# Mutations at the interface of a nanobody with ribosomal protein bS6

The surface covered by the nanobody comprised one face of a helix, a neighbouring strand and the loop joining them. The target was the small ribosomal subunit protein bS6 from an unclassified member of candidate division Zixibacteria. All structures and outcomes were computed from models of the interface, not measured.

Target sequence: MRKYESTYILDPSLEANTIEERITKFNSTIISNGGNIIKLDRWGVRNLAYPIAGKSQGFYVLTLFEGKKETLVELERAYRLDEQVLRHLTIVLEKKQLKVLEKARESAPQA

Starting nanobody: EVQLVESGGGLVQAGGSLRLSCVASGIDFSKGMFAWYRQPPGNERDWVATILKDVTRLADSVKGRFTVSRDNAKNTLYLQMNSLEPEDTATYYCWDIYHDIWGQGTLVTVSS

This is the structural model for those sequences.
């Protein structure tokens, strides 16, 4: 099992429920292929550094997950097959990055 | 505001069963992504199970003994625990992944 940070960018003109359907699809892909989600952030509409397909903005989603190589392969396949995904990038996290994220998770409330 | 409340914990003999509940309020439960974690005494929280819609995943240590499920009409997440072992002794927490909100936990003690 390895930990990954995956960012994908959706067409900013999508309706909210269509955005949620895509988020659910990609999260289901992770879970069904031996992964587990650690954190999901909807960053929302932001400017692109460069236009993509005539768009200057995109809806950004960041997912922190753990998984196997199969998890990553199937997630990247799902991104490539989805016409609404403008761009995606997934990186493997090193031990230092993981400790920072684990500390944030351990700050969950106590009574 | 989002709130999660666990219940169903208690003392049980090894080999026994318990069903934990987590009732959610203040969210669209049917679209949520939820997990169960447990914290054994003196240890860190360990992942137990995750559910998104009808897709579920369980930790290897509990696979075949535990089942996670949800009842959207009741805004309730369940953890069915069978064939309990003393190593399952922990405080069990539910987690709303999308809102990053945890419940207060429910204690499960498995005696040998």
């Amino acid at each position: 099992m390895r930990k990954y940070e995956s960012t994908y960018i959706l067409d900013p003109s999508l309706e909210a429920n269509t955005i949620e359907e895509r988020i659910t699809k990609f999260n289901s892909t992770i879970i069904s292929n031996g992964g587990n989600i650690i954190k999901l952030d909807r960053w929302g509409v932001r400017n692109l550094a460069y236009p993509i397909a005539g768009k200057s903005q995109g809806f950004y989603v960041l997912t922190l997950f753990e998984g196997k190589k199969e998890t990553l392969v199937e997630l990247e396949r799902a991104y490539r097959l989805d016409e609404q995904v403008l761009r995606h990038l997934t990186i493997v996290l090193e031990k230092k990055q993981l400790k920072v994220l684990e500390k944030a998770r351990e700050s969950a409330p106590q009574a | 505001e989002v709130q999660l409340v666990e219940s169903g914990g208690g003392l049980v003999q090894a080999g026994g069963s318990l069903r934990l509940s987590c009732v959610a309020s203040g969210i669209d439960f049917s679209k949520g992504m939820f997990a169960w974690y447990r914290q054994p005494p003196g240890n860190e929280r360990d992942w137990v199970a995750t559910i998104l819609k009808d897709v579920t995943r369980l930790a290897d240590s509990v696979k075949g003994r535990f089942t996670v499920s949800r009842d959207n009409a009741k805004n309730t997440l369940y953890l069915q625990m069978n064939s309990l072992e003393p190593e399952d002794t922990a405080t069990y927490y539910c987690w709303d992944i999308y809102h990053d909100i945890w419940g207060q936990g429910t204690l499960v003690t498995v005696s040998s």

Numbering is sequential along each chain, and residues belong to the binder unless assigned to the target. Initially, the second complementarity-determining region (CDR2) lay against the helix and loop, CDR3 reached the strand, and Met33 of CDR1 touched both helix and strand. This design was the first running best.

## Threonine 50 to valine, leucine 52 to aspartate

With threonine 50 to valine and leucine 52 to aspartate, predicted affinity was greatly lowered, and no reliable pose emerged. In CDR2, Thr50 had hydrogen-bonded to target Asn36, while Leu52 lay along the helix. Valine lacks the hydroxyl and aspartate puts charge on a packing surface, so either may have contributed.

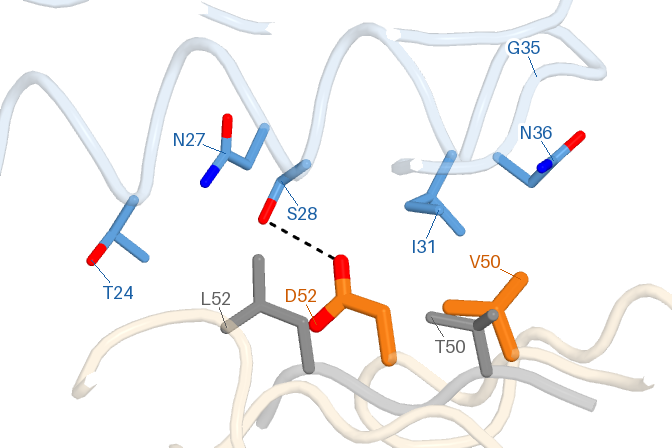
Positions 50 and 52 before (gray) and after (orange) mutation to valine and aspartate, with target Asn27, Ile31 and Asn36 in blue. Throughout, dashed lines are the polar contacts of just the one model drawn; a bond that most other predictions lack is treated as absent in the text.

## Valine 55 to isoleucine, arginine 57 to proline, tryptophan 95 to glycine

These three mutations rendered the binder far less potent in predicted binding, leaving its placement uncertain. Proline cannot donate the hydrogen bonds that Arg57 of CDR2 had made to the backbone of target Gly34 and Gly35. Glycine removed the CDR3 ring that had rested on target Ile38.

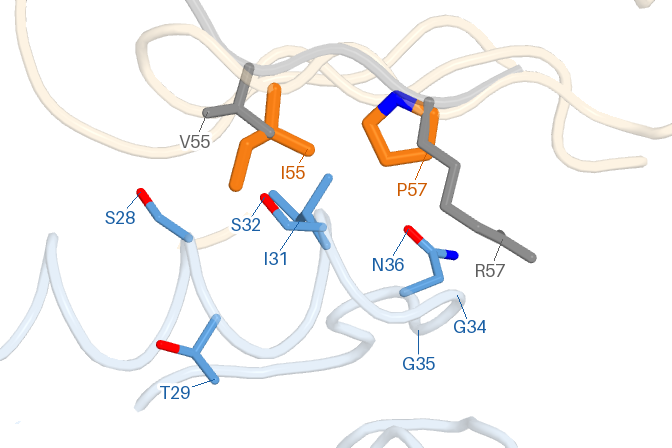
Ile55 and Pro57 overlaid on the earlier pose, with target Ile31, Gly34 and Gly35.

## Threonine 56 to isoleucine, tyrosine 98 to histidine

The variant with threonine 56 to isoleucine and tyrosine 98 to histidine showed poorer predicted binding. Neither residue at position 56 touched the target consistently. In CDR3, His98 kept the contacts with target Asn27 and Leu40 and added target Thr24 and Arg42. Losses in CDR2, including the hydrogen bond from Thr50 to target Asn36, may have outweighed these additions.

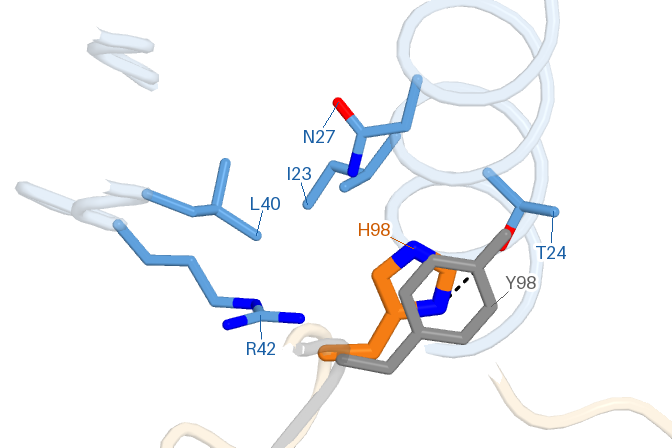
Tyrosine 98 to histidine, with the old binder overlaid on the new pose, beside target Thr24, Asn27, Leu40 and Arg42.

## Arginine 57 to leucine, isoleucine 97 to methionine

Arginine 57 to leucine with isoleucine 97 to methionine strongly disfavored modelled binding, and no dependable complex was obtained. Ile97 of CDR3 had only grazed target Ile37. The inability of a leucine side chain to hydrogen-bond to the target loop was a plausible cause, although it was not isolated.

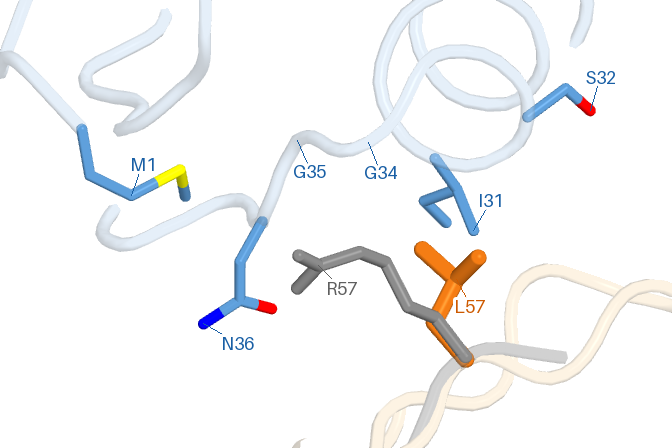
Arginine 57 to leucine on the earlier pose, with target Gly34 and Gly35.

## Tryptophan 95 to tyrosine, isoleucine 97 to leucine

With tryptophan 95 to tyrosine and isoleucine 97 to leucine, predicted affinity was raised, and this variant became the running best. Tyr95 only brushed the strand, but Leu97 settled against target Ile37. Tyr98 gained a hydrogen bond to target Thr24, and Asp100 a salt bridge to target Lys39, suggesting a better overall fit of CDR3.

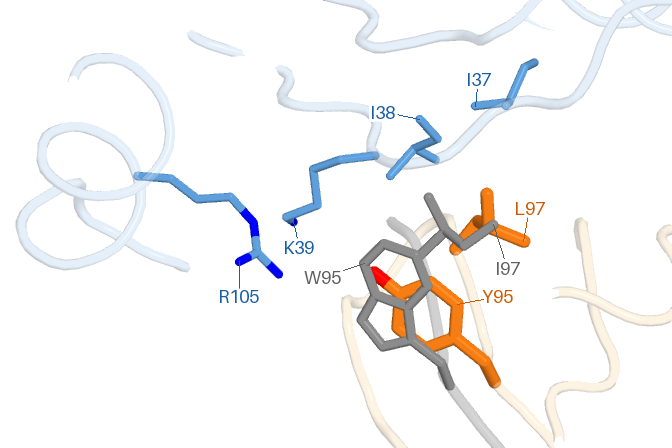
The mutations to Tyr95 and Leu97, with target Ile37, Ile38 and Lys39.

## Valine 55 to isoleucine, aspartate 100 to glutamine

Valine 55 to isoleucine with aspartate 100 to glutamine rendered the binder less potent in predicted binding. The larger Ile55 reached target Ser28 as well as Ile31. Neutral Gln100 exchanged the salt bridge for a hydrogen bond to target Asp41, and Tyr98 lost its bond to target Thr24, perhaps a poor trade overall.

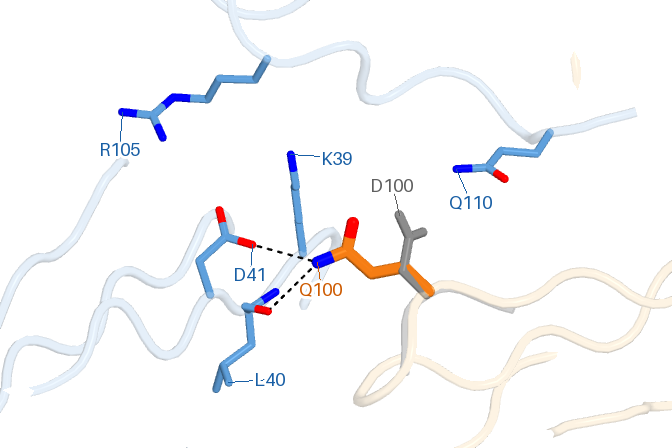
Aspartate 100 to glutamine, with target Lys39 and Asp41.

## Valine 55 to isoleucine, tyrosine 95 to tryptophan, aspartate 100 to glutamine

This triple variant showed poorer predicted binding than the running best. The salt bridge was again absent, and Trp95 made only glancing contact with target Ile38. Leu97 gained packing on that residue, but Met33, Leu52 and Lys53 each lost a contact with the target helix, which may have loosened the fit.

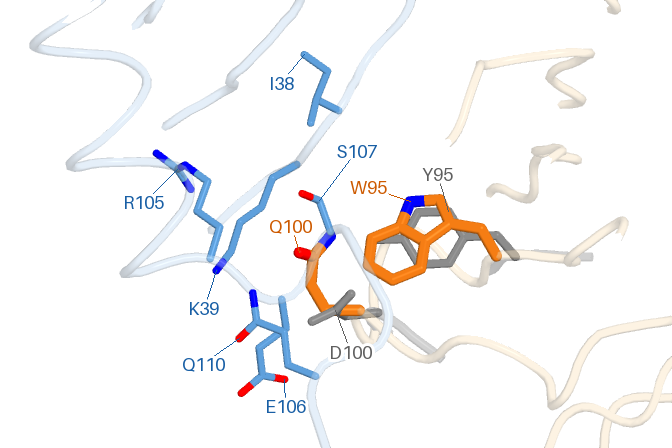
The mutations to Trp95 and Gln100, with target Ile38 and Lys39.

## Arginine 57 to serine, leucine 97 to isoleucine, aspartate 100 to glutamine

Together, these mutations favored modelled binding, and all three were carried forward. The small Ser57 kept a hydrogen bond to the backbone of target Gly35 and packed against target Ile31 and Gly34. Ile97 still met target Ile37, whereas Gln100 gave up the salt bridge.

In the framework, Tyr37 gained a hydrogen bond to target Asn36, and Trp47 reached target Met1. These gains may have offset reduced helix packing by Leu52 and the approach of Lys63 to the like-charged target Lys68. No single mutation could be credited.

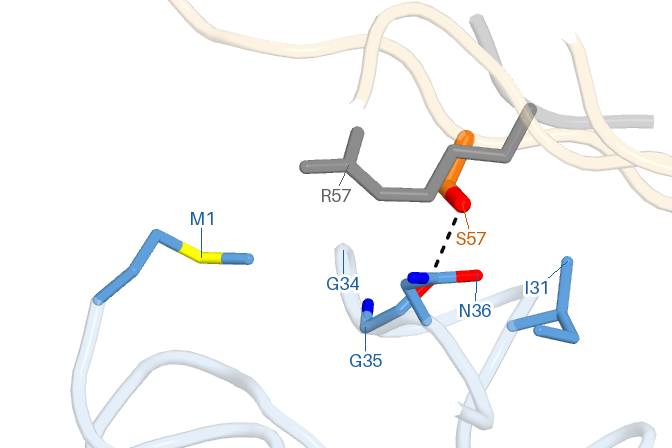
Arginine 57 to serine, with target Ile31, Gly34 and Gly35.

## Leucine 52 to phenylalanine, serine 57 to aspartate, isoleucine 97 to valine

With these three mutations, predicted affinity fell far below that of the running best, and the pose was unresolved. Phenylalanine may have crowded target Asn27 and Ser28, where Leu52 had rested. Aspartate lacks the donor hydroxyl of serine for the target loop, and valine offers target Ile37 less surface.

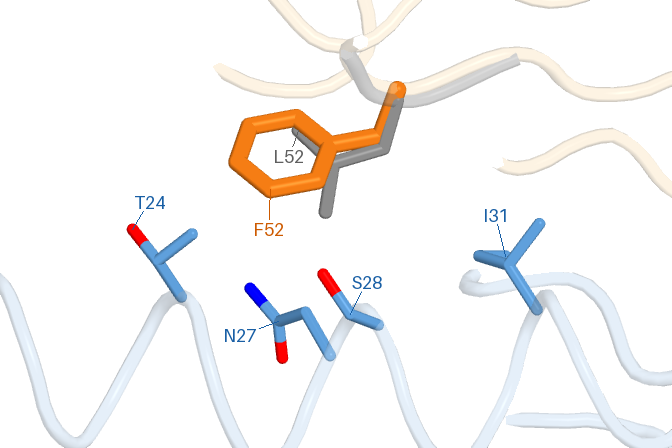
Leucine 52 to phenylalanine on the earlier pose, with target Asn27 and Ser28.

## Methionine 33 to isoleucine, threonine 50 to isoleucine, leucine 52 to lysine

This combination rendered the binder much less potent in predicted binding, with no credible pose. It removed the Thr50 hydroxyl that had bonded to target Asn36, put a charge where Leu52 had met the helix, and introduced branching beside target Ile37. Any of these could have been responsible.

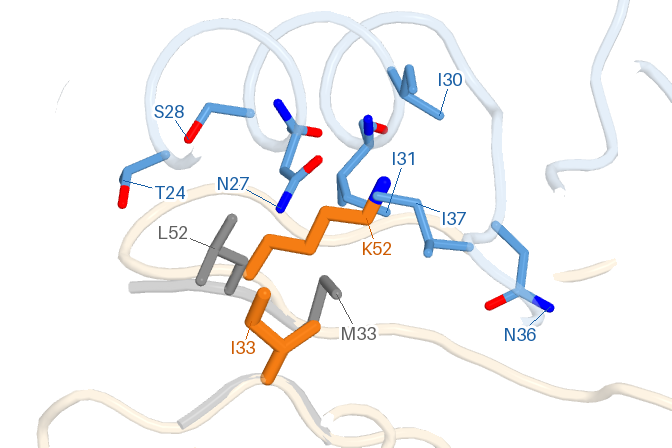
Ile33 and Lys52 overlaid on the earlier pose, with target Asn27, Ser28 and Ile37.

## Methionine 33 to leucine, valine 55 to alanine, isoleucine 97 to leucine

This variant showed far poorer predicted binding and could not be placed reliably. The two mutations facing target Ile37 were conservative. Alanine, however, is probably too short to cover target Ser28, Ile31 and Ser32 as Val55 had, making lost helix packing a reasonable but unproven explanation.

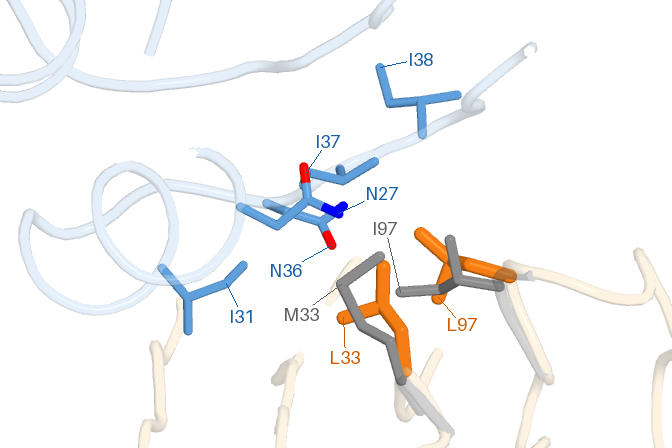
Leu33 and Leu97 overlaid on the earlier pose, with target Ile37 and Ile38.

## Leucine 52 to aspartate, isoleucine 97 to phenylalanine

Leucine 52 to aspartate with isoleucine 97 to phenylalanine strongly disfavored modelled binding, leaving no settled pose. Burying a carboxylate against the target helix would be costly, and a rigid ring may not have fitted where Ile97 had met target Ile37.

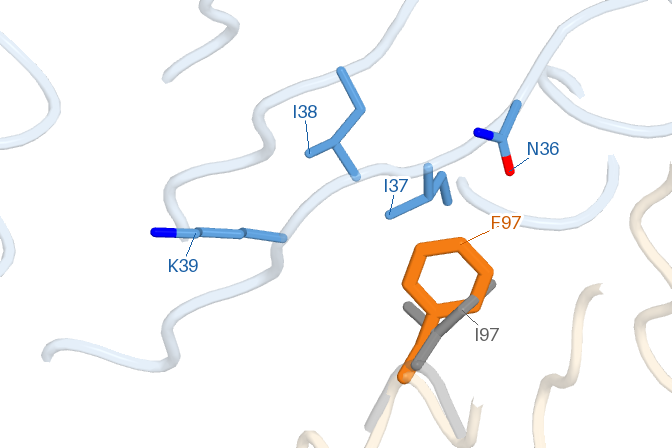
Isoleucine 97 to phenylalanine on the earlier pose, with target Ile37 and Ile38.

## Threonine 50 to phenylalanine, valine 55 to lysine

With threonine 50 to phenylalanine and valine 55 to lysine, predicted affinity was sharply lowered and the binding mode became uncertain. Both original side chains had packed against target Ile31. Bulk and charge probably suited this hydrophobic spot poorly, and phenylalanine could not preserve the hydrogen bond to target Asn36.

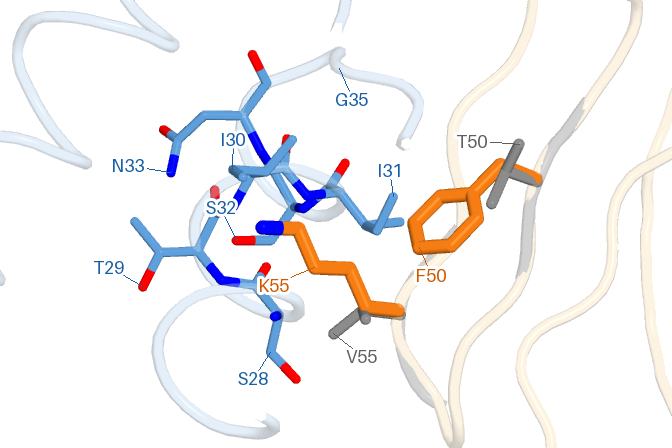
Phe50 and Lys55 overlaid on the earlier pose, with target Ser28, Ile31 and Ser32.

## Threonine 56 to asparagine, glutamine 100 to methionine

Threonine 56 to asparagine with glutamine 100 to methionine rendered the binder far less potent in predicted binding, without a trustworthy pose. The original residues had only skimmed target Ile31 and Lys39, respectively, so the contacts did not explain this loss.

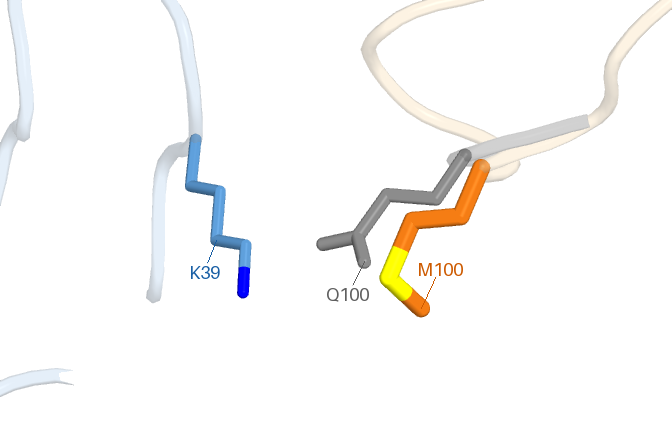
Glutamine 100 to methionine on the earlier pose, with target Lys39.

## Methionine 33 to leucine, tyrosine 95 to tryptophan

The variant with methionine 33 to leucine and tyrosine 95 to tryptophan showed better predicted binding and became the running best. Like their predecessors, Leu33 rested on target Ile37 and Trp95 grazed target Ile38. The benefit may have been indirect, since Tyr98 gained packing on target Leu40 and Gln100 a hydrogen bond to the backbone of target Ile38.

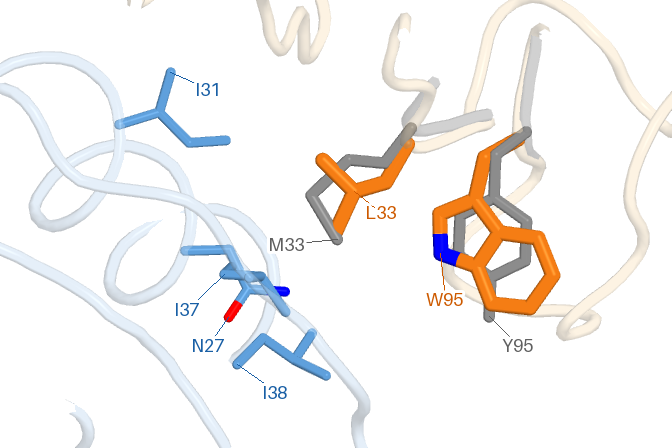
The mutations to Leu33 and Trp95, with target Ile37 and Ile38.

## Threonine 50 to aspartate, serine 57 to lysine

Threonine 50 to aspartate with serine 57 to lysine strongly disfavored modelled binding, and no convincing pose remained. Both small hydroxyl residues had touched target Ile31 while hydrogen-bonding to target Asn36 or Gly35. Charged replacements may have been unable to combine these roles.

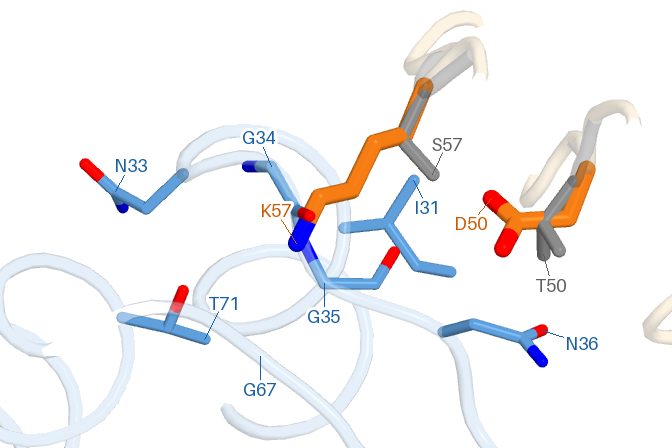
Asp50 and Lys57 overlaid on the earlier pose, with target Ile31, Gly35 and Asn36.

## Leucine 52 to serine, tyrosine 98 to methionine

With leucine 52 to serine and tyrosine 98 to methionine, predicted affinity was greatly lowered, and the binder shifted. Ser52 scarcely reached the helix, while Met98 left target Asn27 and Leu40 for target Ile23, Thr24 and Arg42. Leu33 and Tyr37 changed partners and Trp47 lost target Met1, suggesting that the original pair had helped to orient the binder.

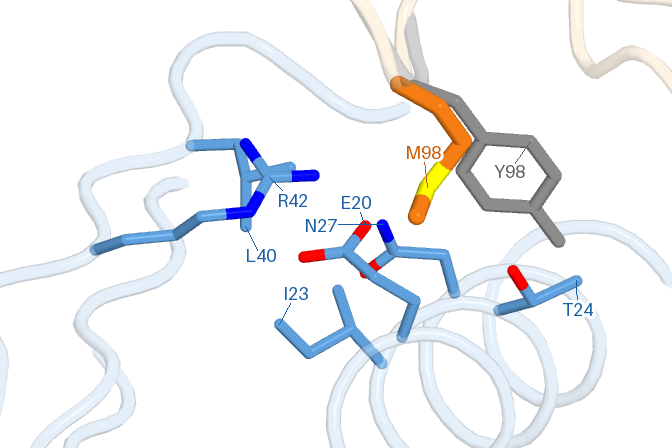
Tyrosine 98 to methionine, with the old binder overlaid on the new pose, beside target Ile23, Thr24 and Arg42.

## Leucine 52 to methionine, threonine 56 to asparagine, serine 57 to tyrosine

These mutations rendered the binder much less potent in predicted binding, with no well-defined pose. Tyrosine may have fitted poorly where Ser57 had met the target loop, and flexible methionine may have packed less well than Leu52 on the helix. The contribution of Asn56 could not be separated.

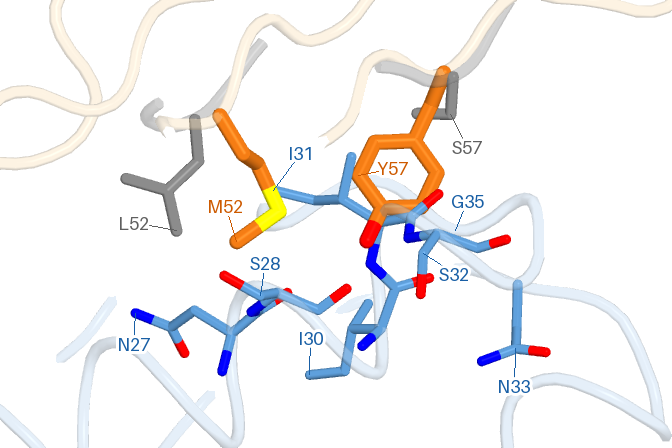
Met52 and Tyr57 overlaid on the earlier pose, with target Asn27, Ile31 and Gly35.

## Final design and preferences of the target

The best design overall was the variant that introduced Leu33 and restored Trp95. Its net mutations were methionine 33 to leucine, arginine 57 to serine and aspartate 100 to glutamine. It was predicted to bind far better than the starting nanobody, through a confidently modelled interface.

Final sequence: EVQLVESGGGLVQAGGSLRLSCVASGIDFSKGLFAWYRQPPGNERDWVATILKDVTSLADSVKGRFTVSRDNAKNTLYLQMNSLEPEDTATYYCWDIYHQIWGQGTLVTVSS

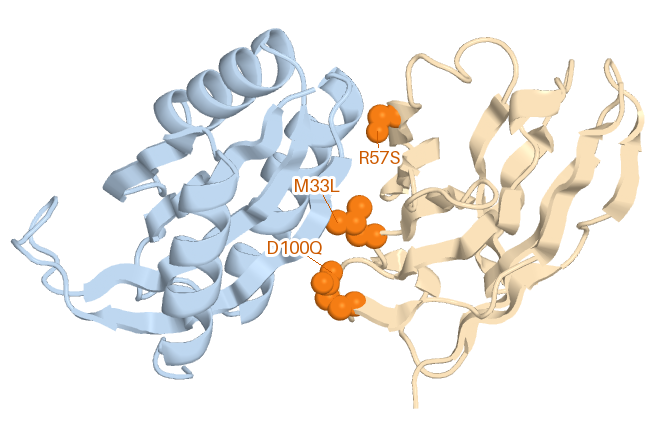
The final complex, with the target pale blue, the binder pale orange and side chains differing from the start as orange spheres.

Along the target helix and loop, the predictions favored aliphatic Leu52 and Val55 for packing, with small hydroxyl residues at positions 50 and 57 to touch target Ile31 and hydrogen-bond to target Asn36 and Gly35. Along the strand, they favored aliphatic Leu33 and Ile97 against target Ile37, Tyr98 bridging target Asn27 and Leu40, and Gln100 bonded to the backbone of target Ile38. The framework also contributed, with Tyr37 and Trp47 hydrogen-bonded to target Asn36 and Asp60 paired with target Lys68.

The predictions disfavored variants that placed charge at positions 50, 52 or 55, put aromatic bulk at positions 50, 52, 57 or 97, or replaced Thr50, Leu52, Val55, Thr56 or Tyr98, although these mutations were always tested in combination. Leu33, Trp95 and Gln100 each appeared in both improved and poorer variants, so they were favored only as part of a compatible set.